Designing an antibody against a PadR family regulator

The target was a PadR family transcriptional regulator from a Chloroflexota bacterium, possibly one domain of the full protein.

Target sequence: MSRSRLFSRPGASLTTSAFYILLSLSLQDRHGYDILKDVTLSSAGRVKVGPGTLYTTLKRLLDVGLIIEVEGRVDSERDDSRRRYYRLTGQGRAELAAELERMEHALKLARTRRARPAQ

Starting antibody Fv: VH: EVQLQESGAELVRPGTSVKMSCKAAGYTFTDHDMGWVKQRPGHGLEWIGDIMTFIGKANYNEKFKGKATLTADTSSSTAYMQLSSLTSEDSALYYCARMMNGDSPGFDYWGQGTLVTVSA VL: DIVMTQSPASLSASVGETVTITCRASENIEDILTWYQQKQGKSPQLLVYNADTLEEGVPSRFSGSGSGTQFSLKINSLQPEDFGSYYCQHEGDSTTTFGTGTKLEIK

The two are predicted to dock like this:
Amino acid sequence: MSRSRLFSRPGASLTTSAFYILLSLSLQDRHGYDILKDVTLSSAGRVKVGPGTLYTTLKRLLDVGLIIEVEGRVDSERDDSRRRYYRLTGQGRAELAAELERMEHALKLARTRRARPAQ
Amino acid sequence: EVQLQESGAELVRPGTSVKMSCKAAGYTFTDHDMGWVKQRPGHGLEWIGDIMTFIGKANYNEKFKGKATLTADTSSSTAYMQLSSLTSEDSALYYCARMMNGDSPGFDYWGQGTLVTVSA
Amino acid sequence: DIVMTQSPASLSASVGETVTITCRASENIEDILTWYQQKQGKSPQLLVYNADTLEEGVPSRFSGSGSGTQFSLKINSLQPEDFGSYYCQHEGDSTTTFGTGTKLEIK
């Protein structure tokens, strides 16, 4: 049951939430709400990760070692002493790369089918 | 210091609309969603919906769809809720509350509440 | 829809007693549970988040526990300022649900 929260099936693609969280962290370390904003902006508002989903997905990614928690800096203007910062691990980059390869393959396949004349 | 200042009490007639405000201070307004909560005597706390302040996208409790409209103005750091087609059932205290979402679930700061009284 | 049920609905206790309030979820919500205190005539205030993490400034006589479907808020050595209403709350993917509430009255 907990495996389905990160992957659609064993050895299959990441869930949408897990994919976008890893993609967001591939650029830089981020705290949770920064991930949420980046996912929303990068998907043009088409993907919104709900608060429960973000929290549980981050826990799962930590548990399986795809991300780690790192030290962040809190300053007085941010009022964010509770903020936790995350970093993509080498395993996380490998999972992201595998998912991107699956997406690239699917895109190539779709373009090939669109180029074929209807019969 | 995080502060949420809500607009003042409203005395309104049935069938009308009311729009209340929640002005945020002491934090970056677009770094937190804003929730809205109804409280009537004897009914506890009831979630109305929330709004993602940086893009203005709202999410509603099904019960309040068509009743409540959530908006946000980032230039004034103010969230708004409009209630339409008012009835006596809408007489309540209404809170805005800042969401911690992303770092932890929950509402960490609350406004003082806007009292709405619907009377004929 | 997730239903959050608190018990007891009301409770009377004396200063110095230890009290426990419970919250039950209709389905597994892991540790995504928050507790609020609402004193008479005041706004709710965050007490505990993630089931067992005390908000900054909350006295250590408060503690939260539980996971899955059953959760508790414990108040050791009850003080006069602790009376009021207590609410649990869960934030799901698209909905937020408050518990039914517990009114704590001091004898």

The site combined a helical surface, bearing Y33, K37, P51, T53, Y55 and K59, with loops carrying K48, R82, R83 and R84, and a strand carrying Y86. It offered aromatic rings to pack against and plenty of positive charge. Residues are numbered sequentially along each chain, not by an antibody scheme.

All structures and outcomes here were computed predictions, and none was measured in a laboratory. Each mutant was built on and compared with the reference, meaning the best design so far, initially the starting Fv.

1. Heavy-chain Y27R and N101L with light-chain I32R were computed to be strongly unfavorable. Heavy-chain N101 had rested against target Y33, and light-chain I32 against target G52, Y55 and T56, while heavy-chain Y27 had no stable partner. The mutant could not be placed reliably on the target. Two extra arginines may have suited this basic site poorly, but no single mutation could be blamed.

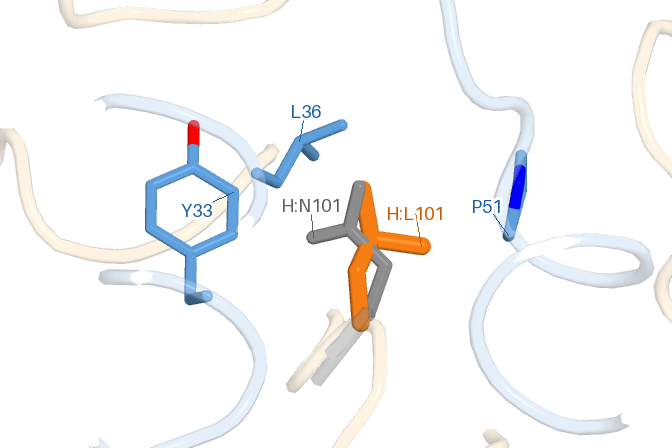
Heavy-chain N101L is shown near target Y33, L36 and P51, with the old side chain gray, the new one orange and target residues blue. Throughout, dashed lines are the polar contacts of just the one model drawn; the text goes by what most predictions agree on, which may be fewer bonds.

2. The heavy-chain pair T30W and D31Y also came out as strongly unfavorable. T30 had only grazed target Y33 and K37, but D31 had formed a salt bridge with that lysine. Two bulky rings replaced small polar side chains, and no dependable binding arrangement emerged.

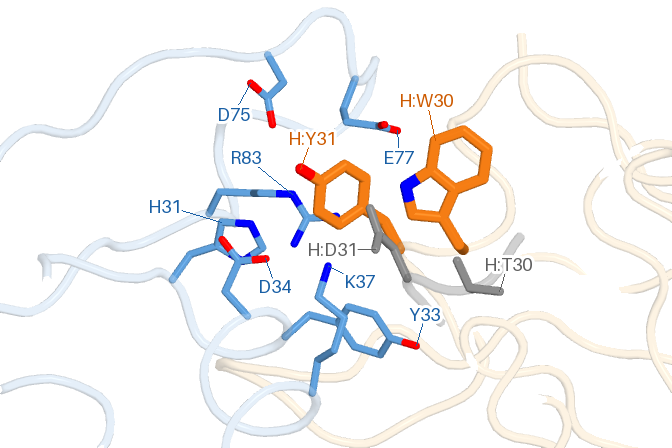
Heavy-chain T30W and D31Y are shown near target Y33, K37 and R83.

3. Combining heavy-chain D31Y with light-chain G92N was computed to be highly unfavorable, again leaving the placement uncertain. The glycine had lightly touched target P51 and G52. Since this mutant and the previous one shared D31Y, losing the salt bridge to target K37 was a plausible common cause, although that mutation was never tested alone.

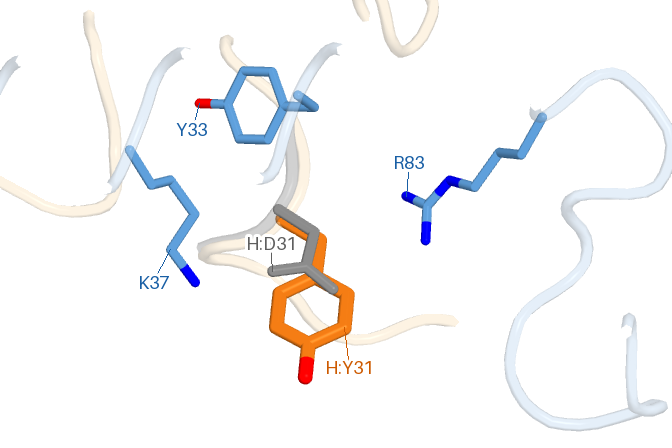
Heavy-chain D31Y, overlaid on the earlier design's pose, is shown near target Y33, K37 and R83.

4. Heavy-chain M99E, M100F and G102P were computed to be favorable, and this mutant became the reference. Where glycine had merely brushed the surface, P102 nestled against target G32, Y33, L36, P51 and L54. F100 kept the methionine's packing on target R82, and E99 made no lasting contact. Heavy-chain H32 also gained a hydrogen bond to target R83, though some packing was lost elsewhere. Proline can both fill a hollow and stiffen a loop, but the credit belonged to the three mutations together.

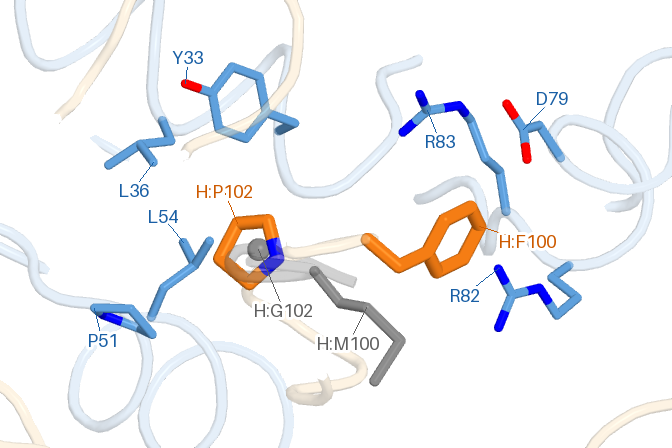
Heavy-chain G102P and M100F are shown near target Y33, L36, P51, L54 and R82.

5. For heavy-chain H32E, F100W and D103L, the computed result was strongly unfavorable. H32 had hydrogen-bonded to target R83, F100 had lain against target R82, and D103 had hydrogen-bonded to target Y86. Leucine could not supply that last bond, and tryptophan needed more room, but without a reliable model of the complex the cause stayed open.

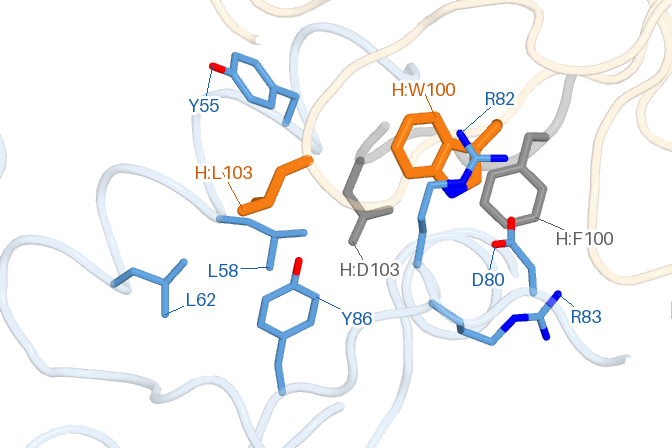
Heavy-chain D103L and F100W are shown near target R82, R83 and Y86.

6. Heavy-chain Y27S with P102G was computed to be neutral, and the reference stood. Y27 had only skimmed target D79, and serine touched nothing consistently. Glycine gave up the proline's packing, while heavy-chain P105 regained contact with target Y55. Proline therefore seemed dispensable, however snug it looked.

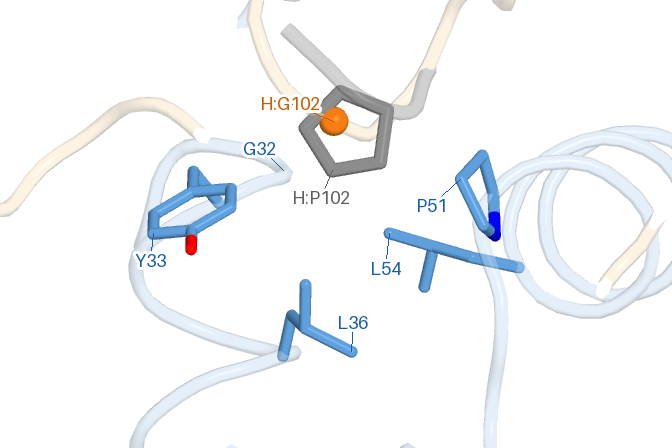
Heavy-chain P102G is shown near target G32, Y33, L36, P51 and L54.

7. Little changed in the computed outcome with heavy-chain H32V and light-chain Y49E. Valine lost the histidine's hydrogen bond to target R83, but the backbone of heavy-chain D31 picked one up, perhaps compensating. Light-chain Y49 had made only a glancing contact with target R82, and glutamate found no partner. Neither mutation was kept.

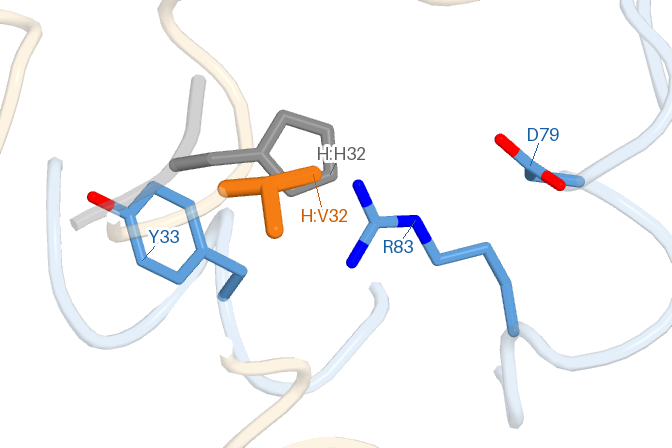
Heavy-chain H32V is shown near target Y33, D79 and R83.

8. Light-chain E55G and D93I were computed to be unfavorable. Glycine removed a salt bridge to target R82. D93 had hydrogen-bonded to the backbone of target G52 and T53 and to the T53 side chain, whereas isoleucine only brushed T53. A small carboxylate suits exposed backbone amides in a way that a hydrocarbon cannot, so either loss could have mattered.

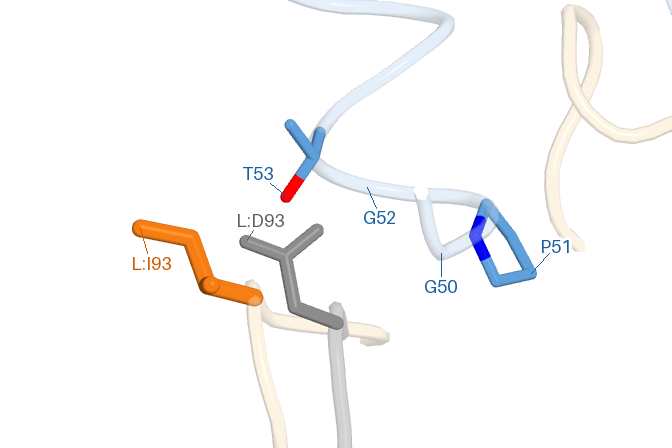
Light-chain D93I is shown near target G50, P51, G52 and T53.

9. Heavy-chain K57E with light-chain E91M proved favorable in the computation and became the reference. Heavy-chain K57 had sat close to target K48, and glutamate probably relieved the repulsion, though it made only slight contact. Light-chain M91 lost the glutamate's packing on target P51, which heavy-chain N101 now met instead. Heavy-chain S104 gained a hydrogen bond to target R82. The two contributions could not be separated.

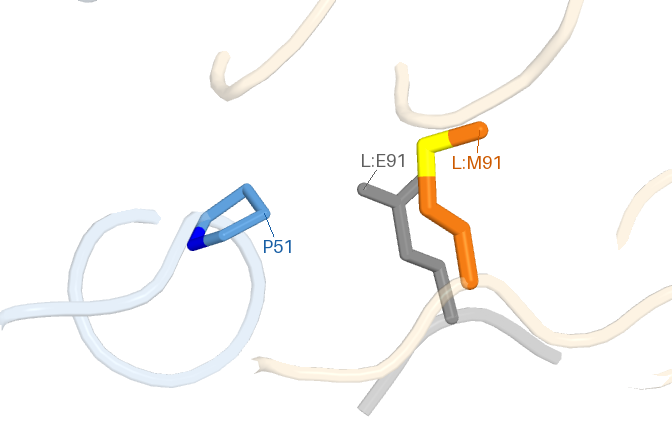
Light-chain E91M is shown near target P51.

10. An unfavorable result was computed for heavy-chain R98L and D103E. R98 had barely reached target D79, and leucine made no stable contact. E103 still hydrogen-bonded to target Y86 but lost the aspartate's packing and backbone hydrogen bond at target R84. Two heavy-chain contacts with target R82 also went. The charge at 103 was unchanged, so side-chain length may have mattered, as may the loss of the arginine.

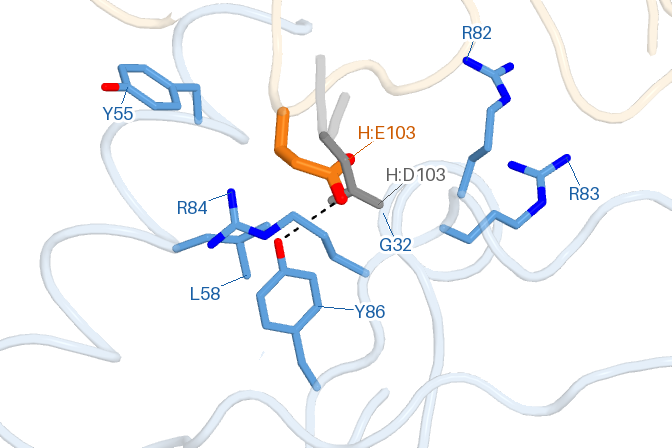
Heavy-chain D103E is shown near target R82, R83, R84 and Y86.

11. Heavy-chain F54Y with light-chain G92L and D93H was computed to be strongly unfavorable. Heavy-chain Y54 still lay against target Y33 and K37 and hydrogen-bonded to target T40. In the light chain, L92 only grazed target T56, H93 lost all the aspartate's bonds to target G52 and T53, and D31 came away from target Y55. Disruption on the light-chain side seemed the likelier explanation.

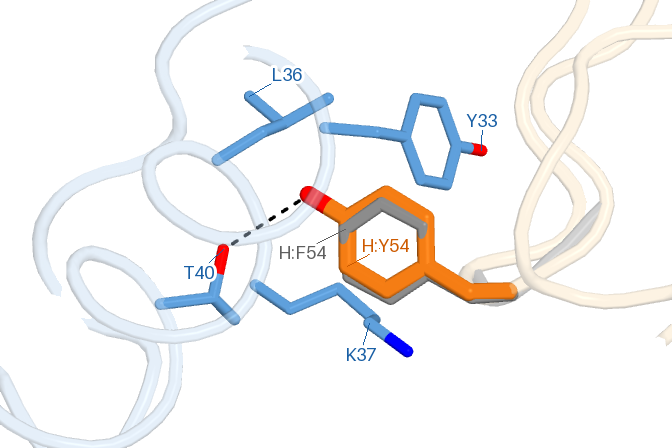
Heavy-chain F54Y is shown near target Y33, L36, K37 and T40, with the old binder overlaid on the new pose.

12. Heavy-chain H32Y and P102G were computed to make no real difference and were dropped. Tyrosine preserved the hydrogen bond to target R83. Glycine again reduced close packing to light touches, while heavy-chain N101 settled against target Y33. Neighboring residues may have made up for the missing proline.

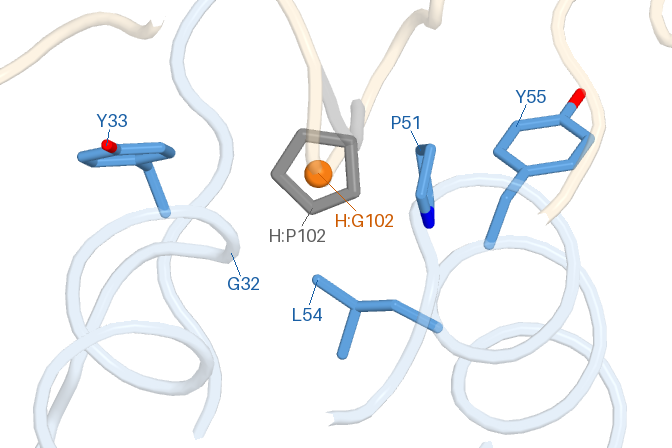
Heavy-chain P102G is shown near target G32, Y33, P51, L54 and Y55.

13. With heavy-chain M52I and light-chain E55L, the computed outcome was unfavorable. Heavy-chain position 52 made only marginal contact with target Y33 before and after. Light-chain L55, however, could not form the salt bridge to target R82. Both mutants lacking this glutamate had fared worse, which suggested that its charge mattered.

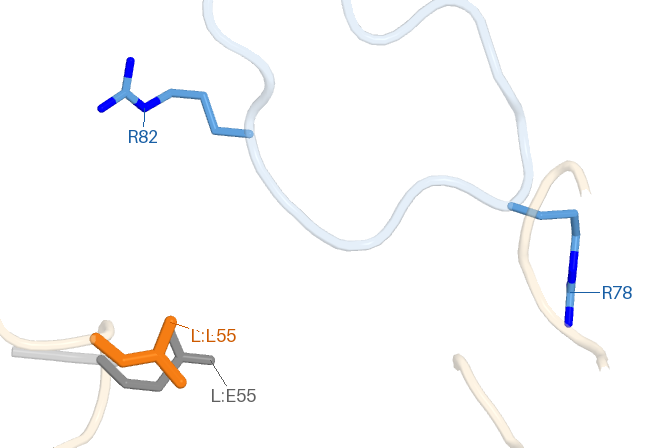
Light-chain E55L is shown near target R78 and R82.

14. Heavy-chain G26Q and light-chain D31Y were computed to be unfavorable. Heavy-chain position 26 had no stable contact in either form. Light-chain Y31 kept the packing on target Y55 but lost the hydrogen bond to it and the salt bridge to target K59. Packing alone apparently could not replace those polar interactions.

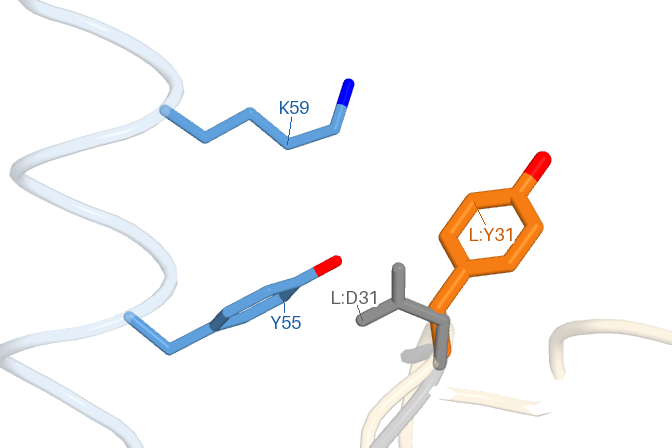
Light-chain D31Y is shown near target Y55 and K59.

15. The computation found heavy-chain D33H and N101L favorable, making this mutant the reference. H33 hydrogen-bonded to and packed against target Y33, as the aspartate had. L101 kept the contact with target P51, added packing on target Y33, and hydrogen-bonded through its backbone to target R83. Leucine plausibly suited those two rings. N101L had also appeared in the first mutant, so its value could not be judged apart from its companions and background.

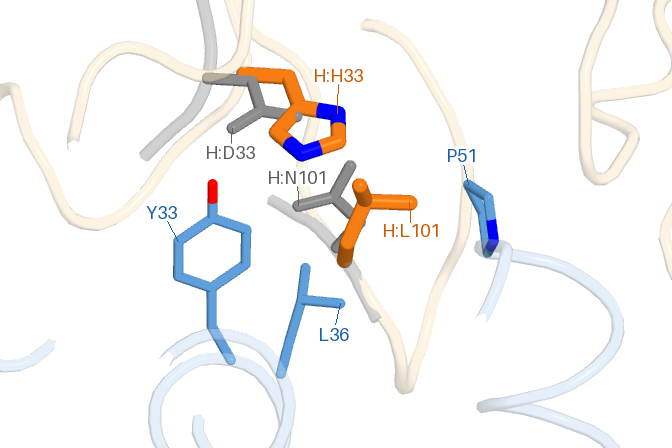
Heavy-chain N101L and D33H are shown near target Y33, L36 and P51.

16. Light-chain I32Y and M91L were computed to be neutral, leaving the reference in place. Tyrosine covered target G52 and Y55 just as isoleucine had, and position 91 went from faint contact to none that persisted. Gains and losses of packing elsewhere seemed to cancel.

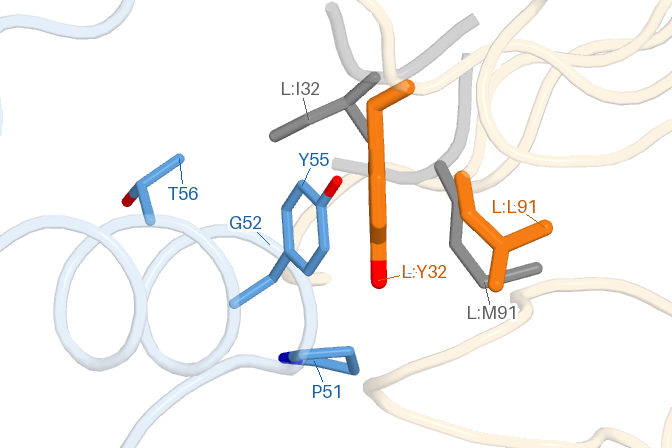
Light-chain I32Y and M91L are shown near target P51, G52, Y55 and T56.

17. Heavy-chain H33I with light-chain M91Q left the computed outcome about level and was not adopted. Heavy-chain I33 lost the hydrogen bond to target Y33 but packed against both Y33 and P51, while light-chain Q91 had no stable partner. Nonpolar contact apparently could stand in for that bond.

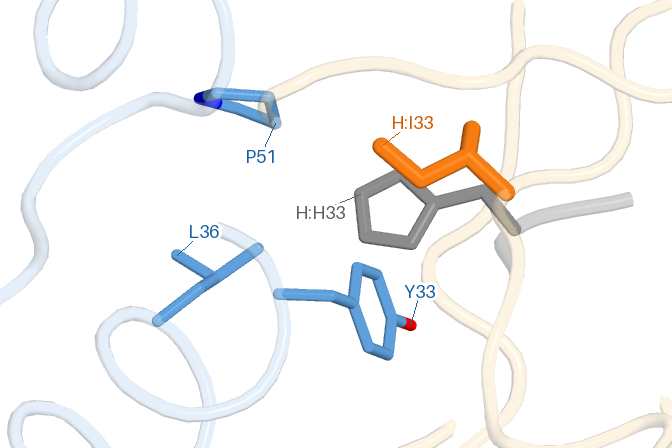
Heavy-chain H33I is shown near target Y33, L36 and P51.

The best design was mutant 15, carrying heavy-chain D33H, K57E, M99E, M100F, N101L and G102P and light-chain E91M. It was computed to be far more favorable than the start, with moderate confidence in the predicted interface.

Final Fv: VH: EVQLQESGAELVRPGTSVKMSCKAAGYTFTDHHMGWVKQRPGHGLEWIGDIMTFIGEANYNEKFKGKATLTADTSSSTAYMQLSSLTSEDSALYYCAREFLPDSPGFDYWGQGTLVTVSA VL: DIVMTQSPASLSASVGETVTITCRASENIEDILTWYQQKQGKSPQLLVYNADTLEEGVPSRFSGSGSGTQFSLKINSLQPEDFGSYYCQHMGDSTTTFGTGTKLEIK

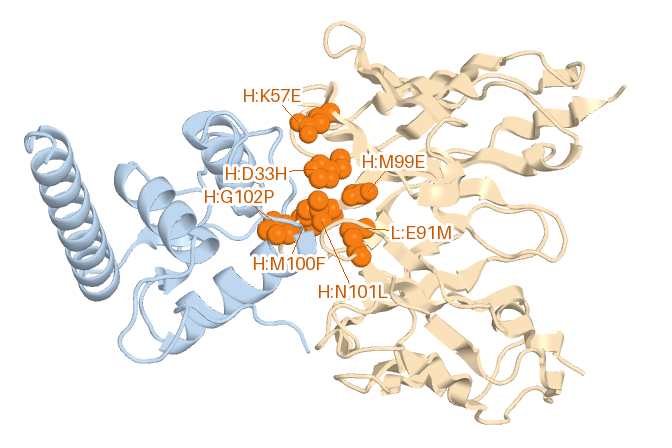
The whole final complex is shown with the target pale blue, the binder pale orange and side chains that differ from the start as orange spheres.

Although no mutation was tested alone, the predictions favored acidic side chains facing the target's basic ones: heavy-chain D31 at K37, heavy-chain E57 at K48, light-chain D31 at K59, and light-chain E55 with heavy-chain D108 at R82. They also favored aspartate as a hydrogen-bond partner, at light-chain 93 for target G52 and T53 and at heavy-chain 103 for target R84 and Y86.

Between these polar anchors, the preferred design used nonpolar packing: heavy-chain F54 and L101 around target Y33, heavy-chain F100 on target R82 and R83, and light-chain I32 on target Y55. Heavy-chain 32, 33 and 102 and light-chain 91 tolerated alternatives. The predictions argued against trading the acidic anchors for neutral or bulkier residues, and against placing positive charge beside the target's lysines.